# Mutating a nanobody against a DUF4274 domain-containing protein

The target is a DUF4274 domain-containing protein from Planctomycetia.

Target sequence: MQTPVQKHEWVAQYNWDDGLDPIWPIVDDEETEFATALMIYWRLDGPWFEAGATAEVKRLHDTVSERLTSGFYSSRNLQYHPIEDNQLSKTQVYKLRKSGLPSELVQPRYFDPDQQKQ

Starting nanobody, numbered sequentially along the chain: EVQLVESGGGLVQAGGSLRLFCAASGFPISLRSIAWLRQAPGKRREWVALINQNGKTTYADSVKDRFTISRDNAKNTVSLQMNSLKPEDTAIYFCARVLVGDTLLWGQGTQVTVSS

In silico complex, binder last:
């Protein structure tokens, strides 16, 4: 069994050309860190996801999105920061906020004393 | 709004070179698989080159050793250097964001015409 840190690092380095099958167990595990599931969402193009030819990619993207926003992933010991990791500009963040995207998908709150500034 | 915008197409004589650019706007291309595809008149769209999220490149046999795909994550661009062009390279060239063989986003394309 991988530790939460090991699972997170594995996802960070995963070559998505190897398919979606190894990702599903991570998305289906309610003990997966919110940060790890959030990283998966952004690797699937996050809010910019455009449905392709296959339902498989869409199903994974939509499943992880729903679980991130429904409280399925309650563990918040790790952090993932999509703005920095995906090099989002201030304009991109502003547009996402105005589009109605839940803030948890862009600037999630983690239990961390250093996050007091919001 | 997300877009891929191709540029750099044009008319060139056989044996010449062109460099195509694909600029992404509205999303970061870092850690993404990006492909160039082309469609000649009356033919199906075919794969030309791919650069995966790890930087590994693959090419169709017909362009191997003549074309080079590269990615500049800081500029949010992918490019295709096309050398030793042949009339059969004439096509509209598209860049695409791909995942597991699926094309998730297409550009509008740029025309490349190679005259003899």
């Amino acid at each position: 069994m991988q530790t939460p840190v090991q699972k997170h690092e594995w996802v960070a380095q995963y070559n998505w050309d190897d398919g979606l099958d190894p990702i599903w167990p991570i998305v289906d595990d309610e003990e997966t860190e919110f940060a790890t599931a959030l990283m998966i969402y952004w690797r699937l193009d996050g809010p910019w996801f455009e449905a392709g030819a296959t339902a498989e990619v869409k199903r994974l993207h939509d499943t992880v999105s729903e679980r991130l926003t429904s409280g399925f992933y309650s563990s918040r010991n790790l952090q993932y920061h999509p703005i920095e990791d995906n090099q989002l500009s201030k304009t991109q963040v502003y547009k996402l906020r105005k589009s109605g995207l839940p803030s948890e998908l862009v600037q999630p709150r983690y239990f961390d004393p250093d996050q007091q500034k919001q | 709004e997300v877009q891929l915008v191709e540029s750099g197409g044009g008319l060139v004589q056989a044996g010449g070179s062109l460099r195509l650019f694909c600029a992404a706007s509205g999303f970061p291309i870092s850690l993404r698989s990006i492909a160039w595809l082309r469609q000649a008149p009356g033919k199906r769209r075919e794969w030309v080159a791919l650069i995966n999220q790890n930087g590994k490149t693959t090419y169709a046999d017909s362009v191997k050793d003549r074309f080079t795909i590269s990615r500049d994550n800081a500029k949010n661009t992918v490019s295709l250097q096309m050398n030793s062009l042949k009339p059969e390279d004439t096509a509209i060239y598209f860049c695409a964001r791909v995942l597991v063989g699926d094309t998730l986003l297409w550009g509008q394309g740029t025309q490349v015409t190679v005259s003899s």

All structures and effects here are computed, not measured, and each effect comes from comparing predicted interfaces.

## 1. P28L+R97Y+T103D

The starting nanobody is our first reference. Its P28, in CDR1, rests against target N86. In CDR3, R97 forms a salt bridge with target D45 and a hydrogen bond to the R43 backbone, while T103 has no consistent contact.

Predicted affinity declines from the reference. The variant cannot be placed reliably on the target. Losing the arginine's charge pair is a plausible cause, but the three mutations cannot be separated here.

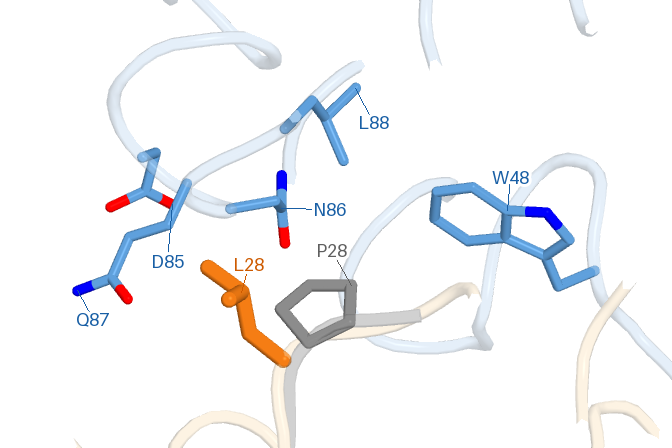
P28L, with the variant laid onto the earlier design's pose, near target W48, N86 and Q87; in close-ups the old side chain is gray, the new one orange and target residues blue. Here and below, any dashes link polar atoms that lie close in one sampled model; some don't hold up in repeat predictions, and the text doesn't count them.

## 2. R97D

This time the binder's R97 changes alone, from a partner of target D45 into another acid.

The predicted effect is unfavorable for binding, and again no dependable pose emerges. Aspartate is too short to reproduce the arginine's reach and would present a negative charge to D45, so I infer that this site wants a long, basic side chain.

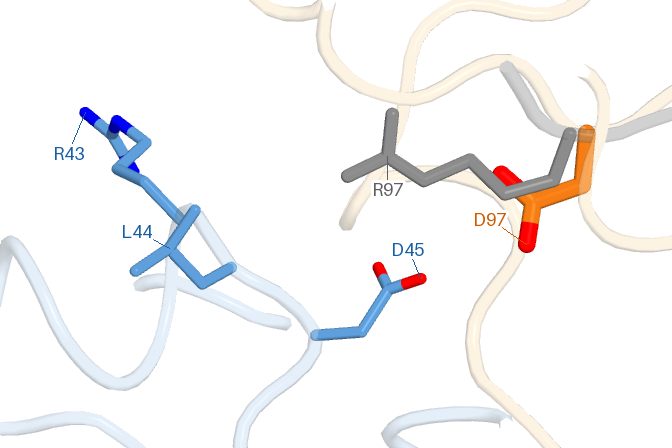
R97D with target R43, L44 and D45.

## 3. G101R

The binder's G101 lies in CDR3 and makes no lasting contact with the target.

Placed in the reference, G101R shifts predicted binding favorably, and the variant becomes the new reference. The arginine only grazes target D17. Elsewhere, binder Q53 and V100 gain contact with target W16, and binder L99 with target L44, while binder P28 leaves target N86 and binder Q53 and R97 lose their hydrogen bonds to the target backbone. Replacing a flexible glycine may settle the loop, and a positive charge may suit the acidic surroundings, but no strong direct contact explains the gain.

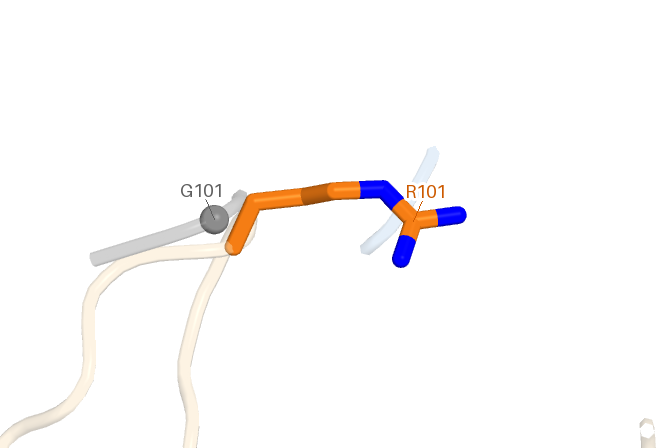
G101R, with no target residue close enough to be drawn.

## 4. L31T+N52P+L99F

Binder L31, in CDR1, lies against target D85, and N52, in CDR2, brushes target N15. In CDR3, L99 sits among the target's hydrophobic W16, L44 and V57.

Predicted affinity falls far below the reference, with no trustworthy pose. Phenylalanine may be too large for the leucine's niche, and proline may distort CDR2, though neither can be singled out.

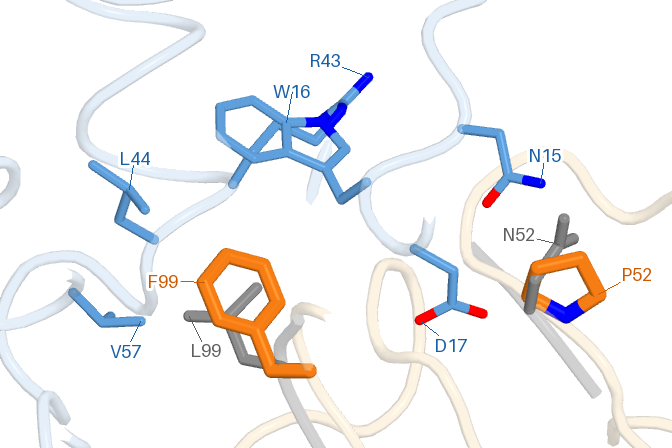
L99F and N52P with target N15, W16, L44 and V57.

## 5. D102Y

The binder's D102, in CDR3, sits against target T54 and hydrogen-bonds to both its backbone and its side chain.

The mutation is modelled as unfavorable for binding. The tyrosine lies along target T54 and V57 and finds a hydrogen bond to E56, but the bonds to T54 are gone. The added surface apparently does not compensate for a small carboxylate that fits the threonine closely.

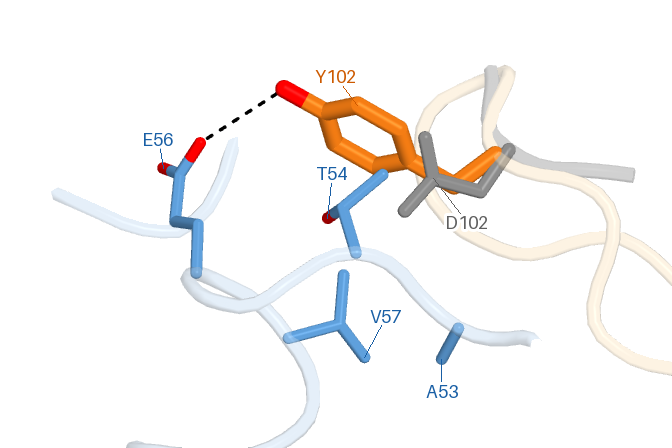
D102Y with target T54, E56 and V57.

## 6. S30G+N54D+L104S

Binder S30, in CDR1, skims target D85, N86 and Q87. N54, in CDR2, touches target Q13 and hydrogen-bonds to its backbone, and L104, in CDR3, leans on target E50 and A53.

Together these mutations shift predicted binding sharply for the worse, and the model finds no convincing placement. The variant loosens CDR1, replaces an amide donor with an acid and removes a hydrophobic side chain, any of which could contribute.

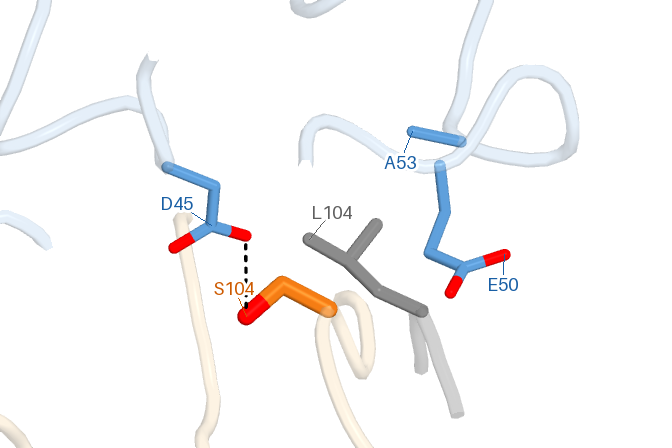
L104S with target D45, E50 and A53.

## 7. V100I

The binder's V100, in CDR3, nestles against target W16, G19 and L20. Isoleucine lengthens it by one carbon.

Computed affinity declines from the reference. The isoleucine touches the same residues, so the contacts do not explain the loss. Simply adding hydrophobic bulk seems not to be enough here.

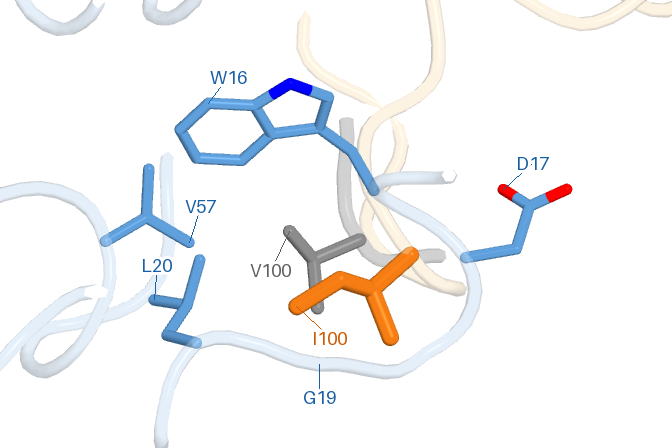
V100I with target W16, G19 and L20.

## 8. N52L+R97F+L99Y

Binder N52 is in light contact with target N15, R97 pairs with target D45, and L99 fills the space between target W16, L44 and V57.

The predicted effect is strongly unfavorable, and the pose is unresolved. As in the earlier replacements of R97, the salt bridge is no longer possible, and as in variant 4, an aromatic ring stands in for L99. Both are suspects, but their shares are unknown.

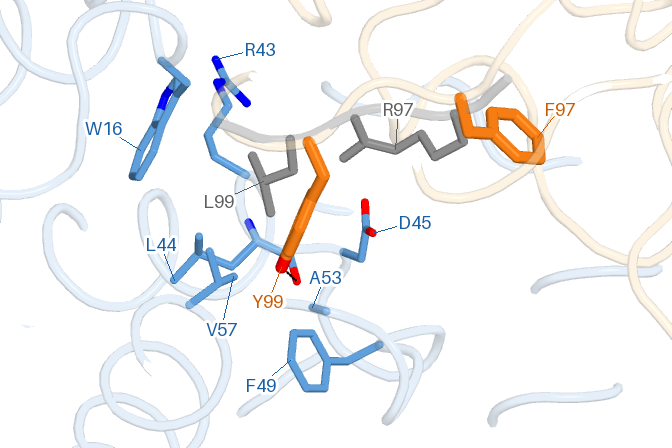
L99Y and R97F with target W16, L44, D45 and V57.

## 9. L31S+N52K+N54L

Binder L31 contacts target D85, N52 just reaches target N15, and N54 hydrogen-bonds to the backbone of target Q13.

In the reference, this combination shifts predicted binding unfavorably, and the nanobody moves on the target. S31 meets target R43, while K52 and L54 find no stable partner. Binder G26, F27 and P28 all leave target W48, although binder V2, P28 and R32 pick up target D45, N86 and W16, respectively. Losing the polar CDR2 contacts may be what lets the pose drift.

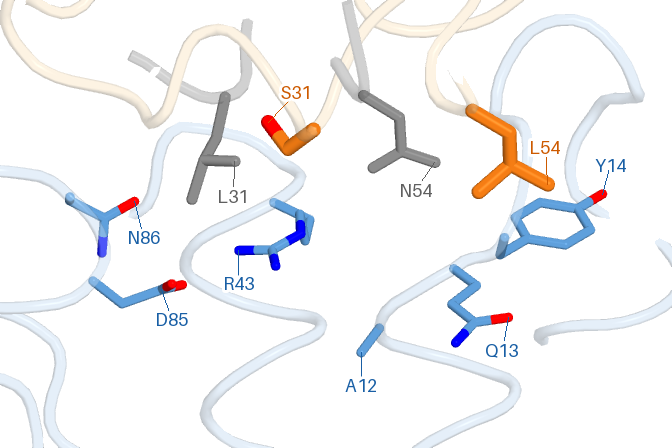
L31S and N54L with target Q13, R43 and D85.

## 10. V100F

Binder V100, still against target W16, G19 and L20, now becomes an aromatic residue.

Predicted affinity improves over the reference, and V100F is carried forward alongside G101R. The ring lies over target D18 and G19, away from the valine's W16 and L20 contacts. Binder N52 now hydrogen-bonds to target N15, binder Q53 regains the Y14 backbone, and binder P28 returns to target N86. Since isoleucine did not help, the benefit may come from how the neighboring loops settle, more than from hydrophobicity.

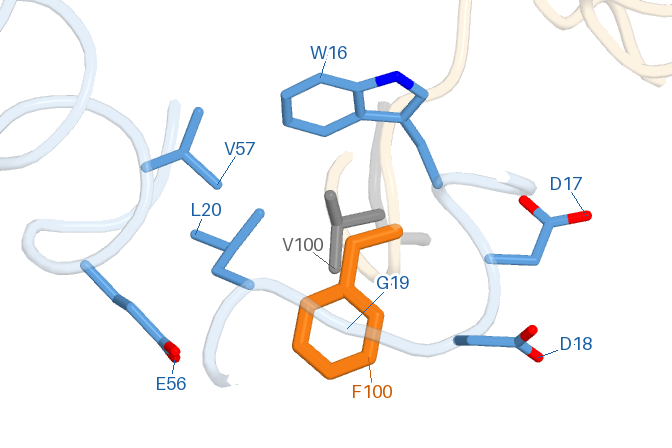
V100F with target W16, D18, G19 and L20.

## 11. F27S+L31M+N54R

In CDR1, binder F27 rests on target W48, and L31 on target R43 and D85. Binder N54 holds the backbone of target Q13.

The computed effect on binding is markedly unfavorable. S27 still touches W48, M31 keeps only R43, and R54 lies against Q13 without the hydrogen bond. Binder N52 also loses its bond to target N15. A serine offers tryptophan far less surface than a phenyl ring does, so weaker packing and lost CDR2 bonds probably add up.

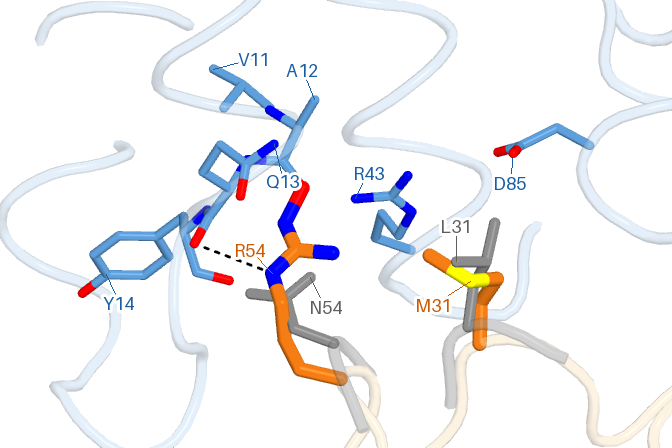
N54R and L31M with target Q13, R43 and D85.

## 12. D102M

In the current reference, binder D102 fits against target A53, T54 and V57, with its hydrogen bonds to T54 intact.

Introducing methionine shifts predicted binding steeply downward and leaves no reliable pose. A thioether is a poor substitute for a carboxylate as a hydrogen-bond acceptor. Taken with the tyrosine result, this suggests that the polar grip on T54 matters more than hydrophobic coverage.

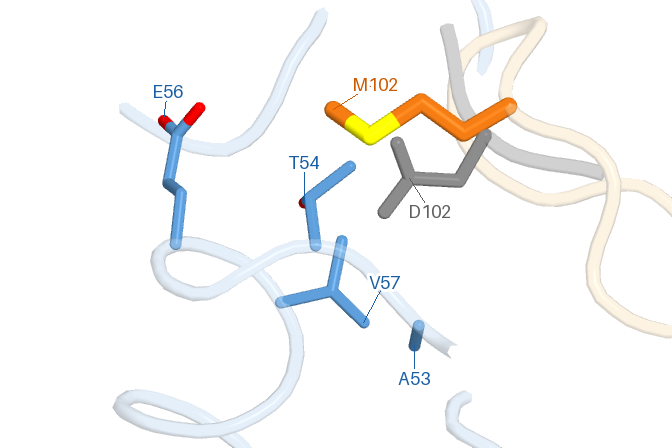
D102M with target A53, T54 and V57.

## 13. G26V+R32Y+F100S

The backbone of binder G26 hydrogen-bonds to target W48. Binder R32, also in CDR1, forms a salt bridge with target D45 and hydrogen-bonds to N86 and the W42 backbone. Binder F100 covers target D18 and G19.

Modelled affinity drops far below the reference, and the complex has no well-defined arrangement. I suspect R32Y most, because tyrosine cannot reproduce the arginine's polar network, but that mutation is not tested alone.

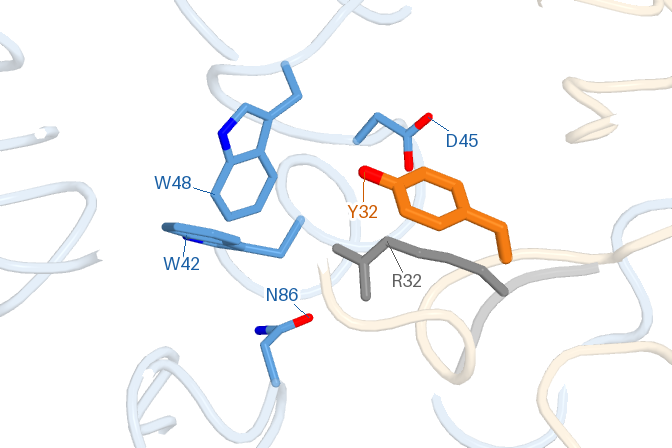
R32Y, with the variant laid onto the earlier design's pose, near target W42, D45 and N86.

## 14. L31H+S33D+T58N

In CDR1, binder L31 lies between target R43 and D85, and S33 only skirts target D17. Binder T58, in CDR2, has no regular partner.

The predicted effect is favorable for binding, and all three mutations enter the reference. H31 keeps the R43 contact and adds a hydrogen bond to D85. N58 remains out of contact, and D33 puts a negative charge near D17, which would normally be a liability. Binder P28 trades target W48 and L88 for Q87, binder F100 reaches target D17, and binder Q53 leaves target W16. Histidine's ability both to pack and to hydrogen-bond is an attractive explanation, though its contribution is not isolated.

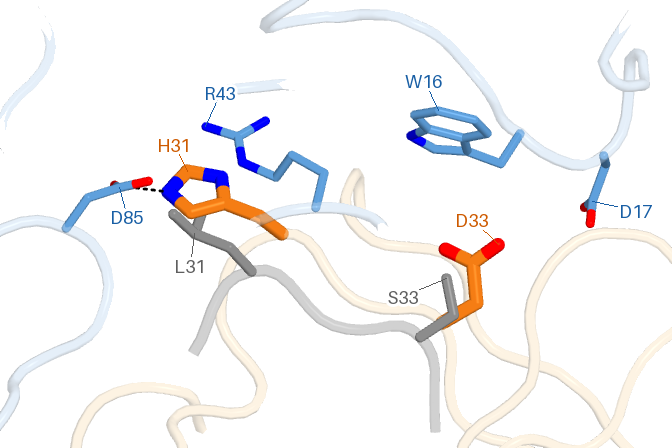
L31H and S33D with target D17, R43 and D85.

## 15. D102E

Binder D102 still grips target T54, flanked by A53 and V57. Glutamate keeps the charge and adds a methylene.

In the reference, D102E shifts predicted binding strongly for the worse. The hydrogen bonds to T54 survive, but the A53 contact does not. CDR1 also readjusts: binder G26 and P28 move from target Q92 and Q87 toward W48, and binder H31 bonds to the D85 backbone. The longer side chain may hold T54 only with strained geometry, although the contacts hardly account for so large a loss.

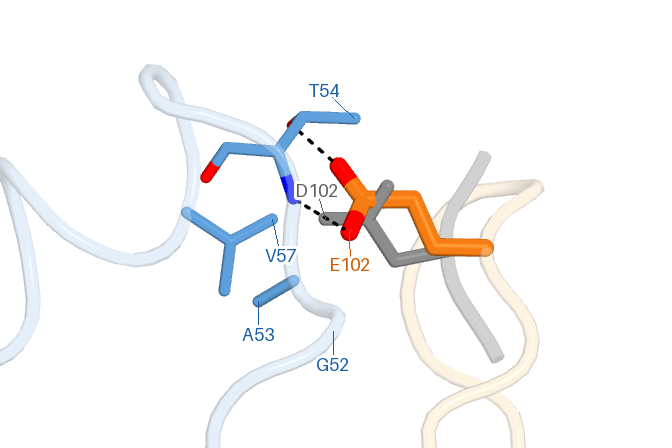
D102E with target A53, T54 and V57.

## 16. N52E

The binder's N52 hydrogen-bonds to target N15, not far from target D17.

Predicted affinity suffers a large decline, and the nanobody can no longer be positioned with confidence. Glutamate is longer, lacks the amide donor and would bring more negative charge toward D17, already close to binder D33. Repulsion and loss of the N15 bond are both likely contributors.

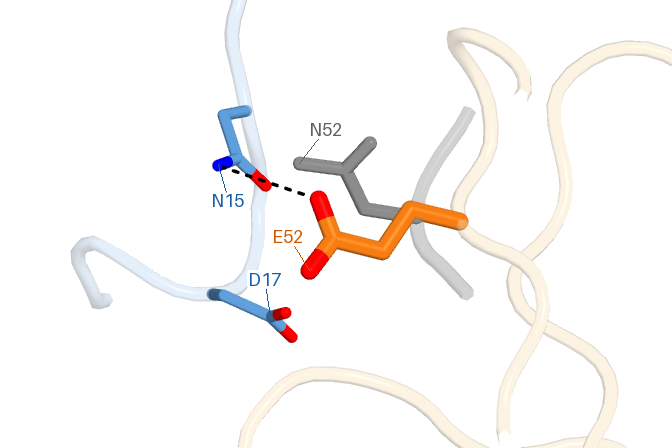
N52E with target N15 and D17.

## 17. S30R

In this reference, binder S30 has no persistent target contact.

The mutation is computed to be unfavorable for binding. The arginine hydrogen-bonds to the backbone of target D85 and lies along N86 and Q87. Binder P28 loses those last residues and moves to target W48, binder G26 loses target Q92, and binder H31 draws closer to D85. The arginine seems to displace existing CDR1 contacts with little to show for it.

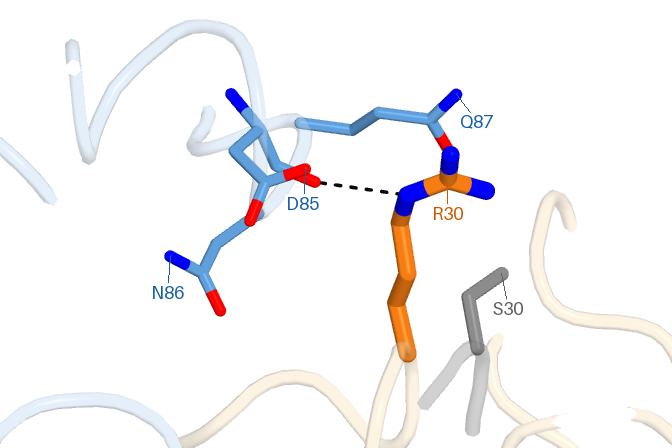
S30R with target D85, N86 and Q87.

## 18. F100A

Binder F100 now touches target D17, G19 and E56. Alanine removes the whole ring.

F100A leaves predicted binding about where it was, and the reference keeps phenylalanine. A100 sits against target G19 and L20 and makes a backbone-to-backbone hydrogen bond with W16. Binder D33 is no longer close to target D17, and CDR1 gains contacts with target W48 and D85 while leaving Q87. The ring is thus dispensable in this background, perhaps because a closer backbone approach and less repulsion compensate.

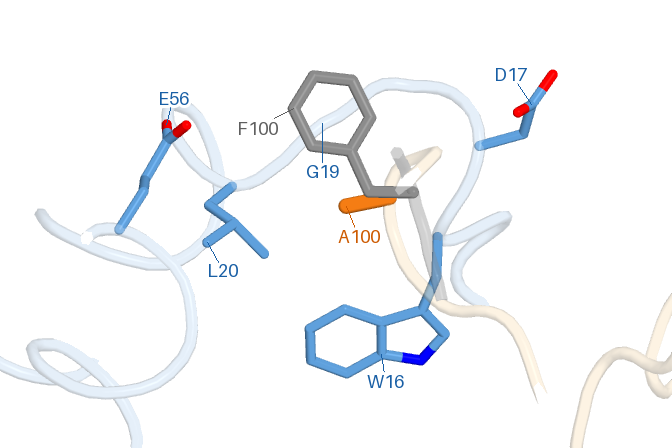
F100A with target W16, D17, G19, L20 and E56.

## 19. N52E+F100A+D102E

These mutations combine changes at binder N52, bonded to target N15; F100, against target D17, G19 and E56; and D102, bonded to target T54.

Predicted affinity is far below the reference. E52 sits near the like-charged D17, supporting the repulsion proposed earlier. A100 again bonds to the W16 backbone, while E102 keeps the T54 side chain but loses its backbone. Each glutamate was very costly in its own prediction, and alanine does not rescue them.

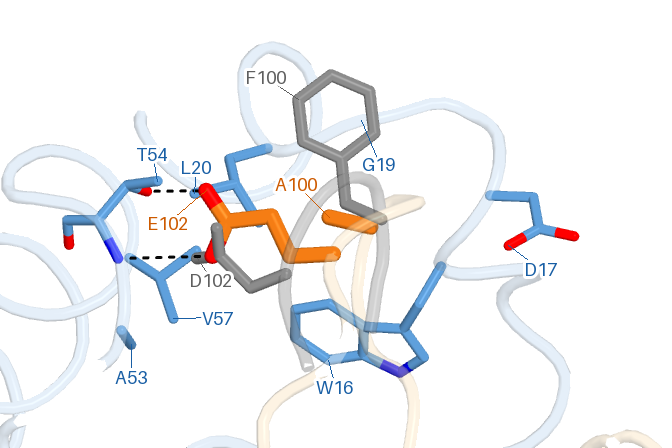
D102E and F100A with target W16, L20 and T54.

## The final design

The best design overall is variant 14, which carries L31H+S33D+T58N+V100F+G101R. It is predicted to bind far better than the starting nanobody, with a confidently modelled interface.

Final sequence: EVQLVESGGGLVQAGGSLRLFCAASGFPISHRDIAWLRQAPGKRREWVALINQNGKTNYADSVKDRFTISRDNAKNTVSLQMNSLKPEDTAIYFCARVLFRDTLLWGQGTQVTVSS

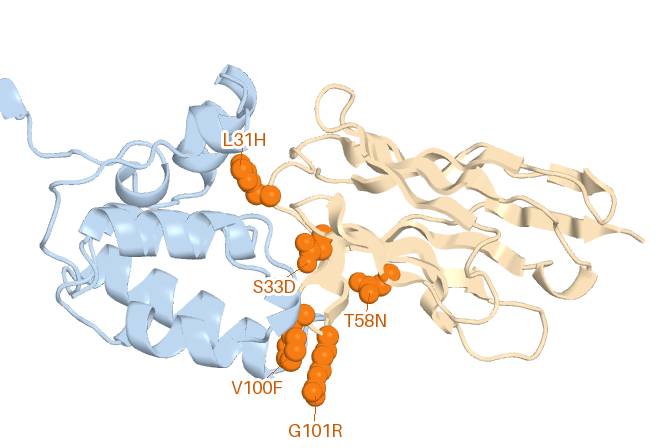
The whole final complex, with the target pale blue, the binder pale orange and the side chains that differ from the start as orange spheres.

## What this target wants

The predictions favor arginines at binder positions 32 and 97, both pairing with target D45 and bonding to the backbone at W42 and R43, respectively. They favor aspartate at 102 against target T54, where even glutamate fares badly, and a neutral asparagine at 52 facing target N15. The evidence is direct for 52, 97 and 102, whereas 32 changes only in combination.

Hydrophobic contact comes from binder L99 among target W16, L44 and V57, and from V2 and F27 on target W48. These look worth keeping, though none is tested alone. Binder position 100 is less easily read: phenylalanine beats valine, isoleucine does not, and alanine later matches phenylalanine. Arginine is preferred to glycine at 101 despite little direct contact. Histidine at 31 suits target R43 and D85, but shares its predicted gain with D33 and N58.

The models argue against removing the charge pairs with target D45, lengthening binder residue 102, placing glutamate at 52 near target D17, and crowding target N86 and Q87 with an arginine at 30.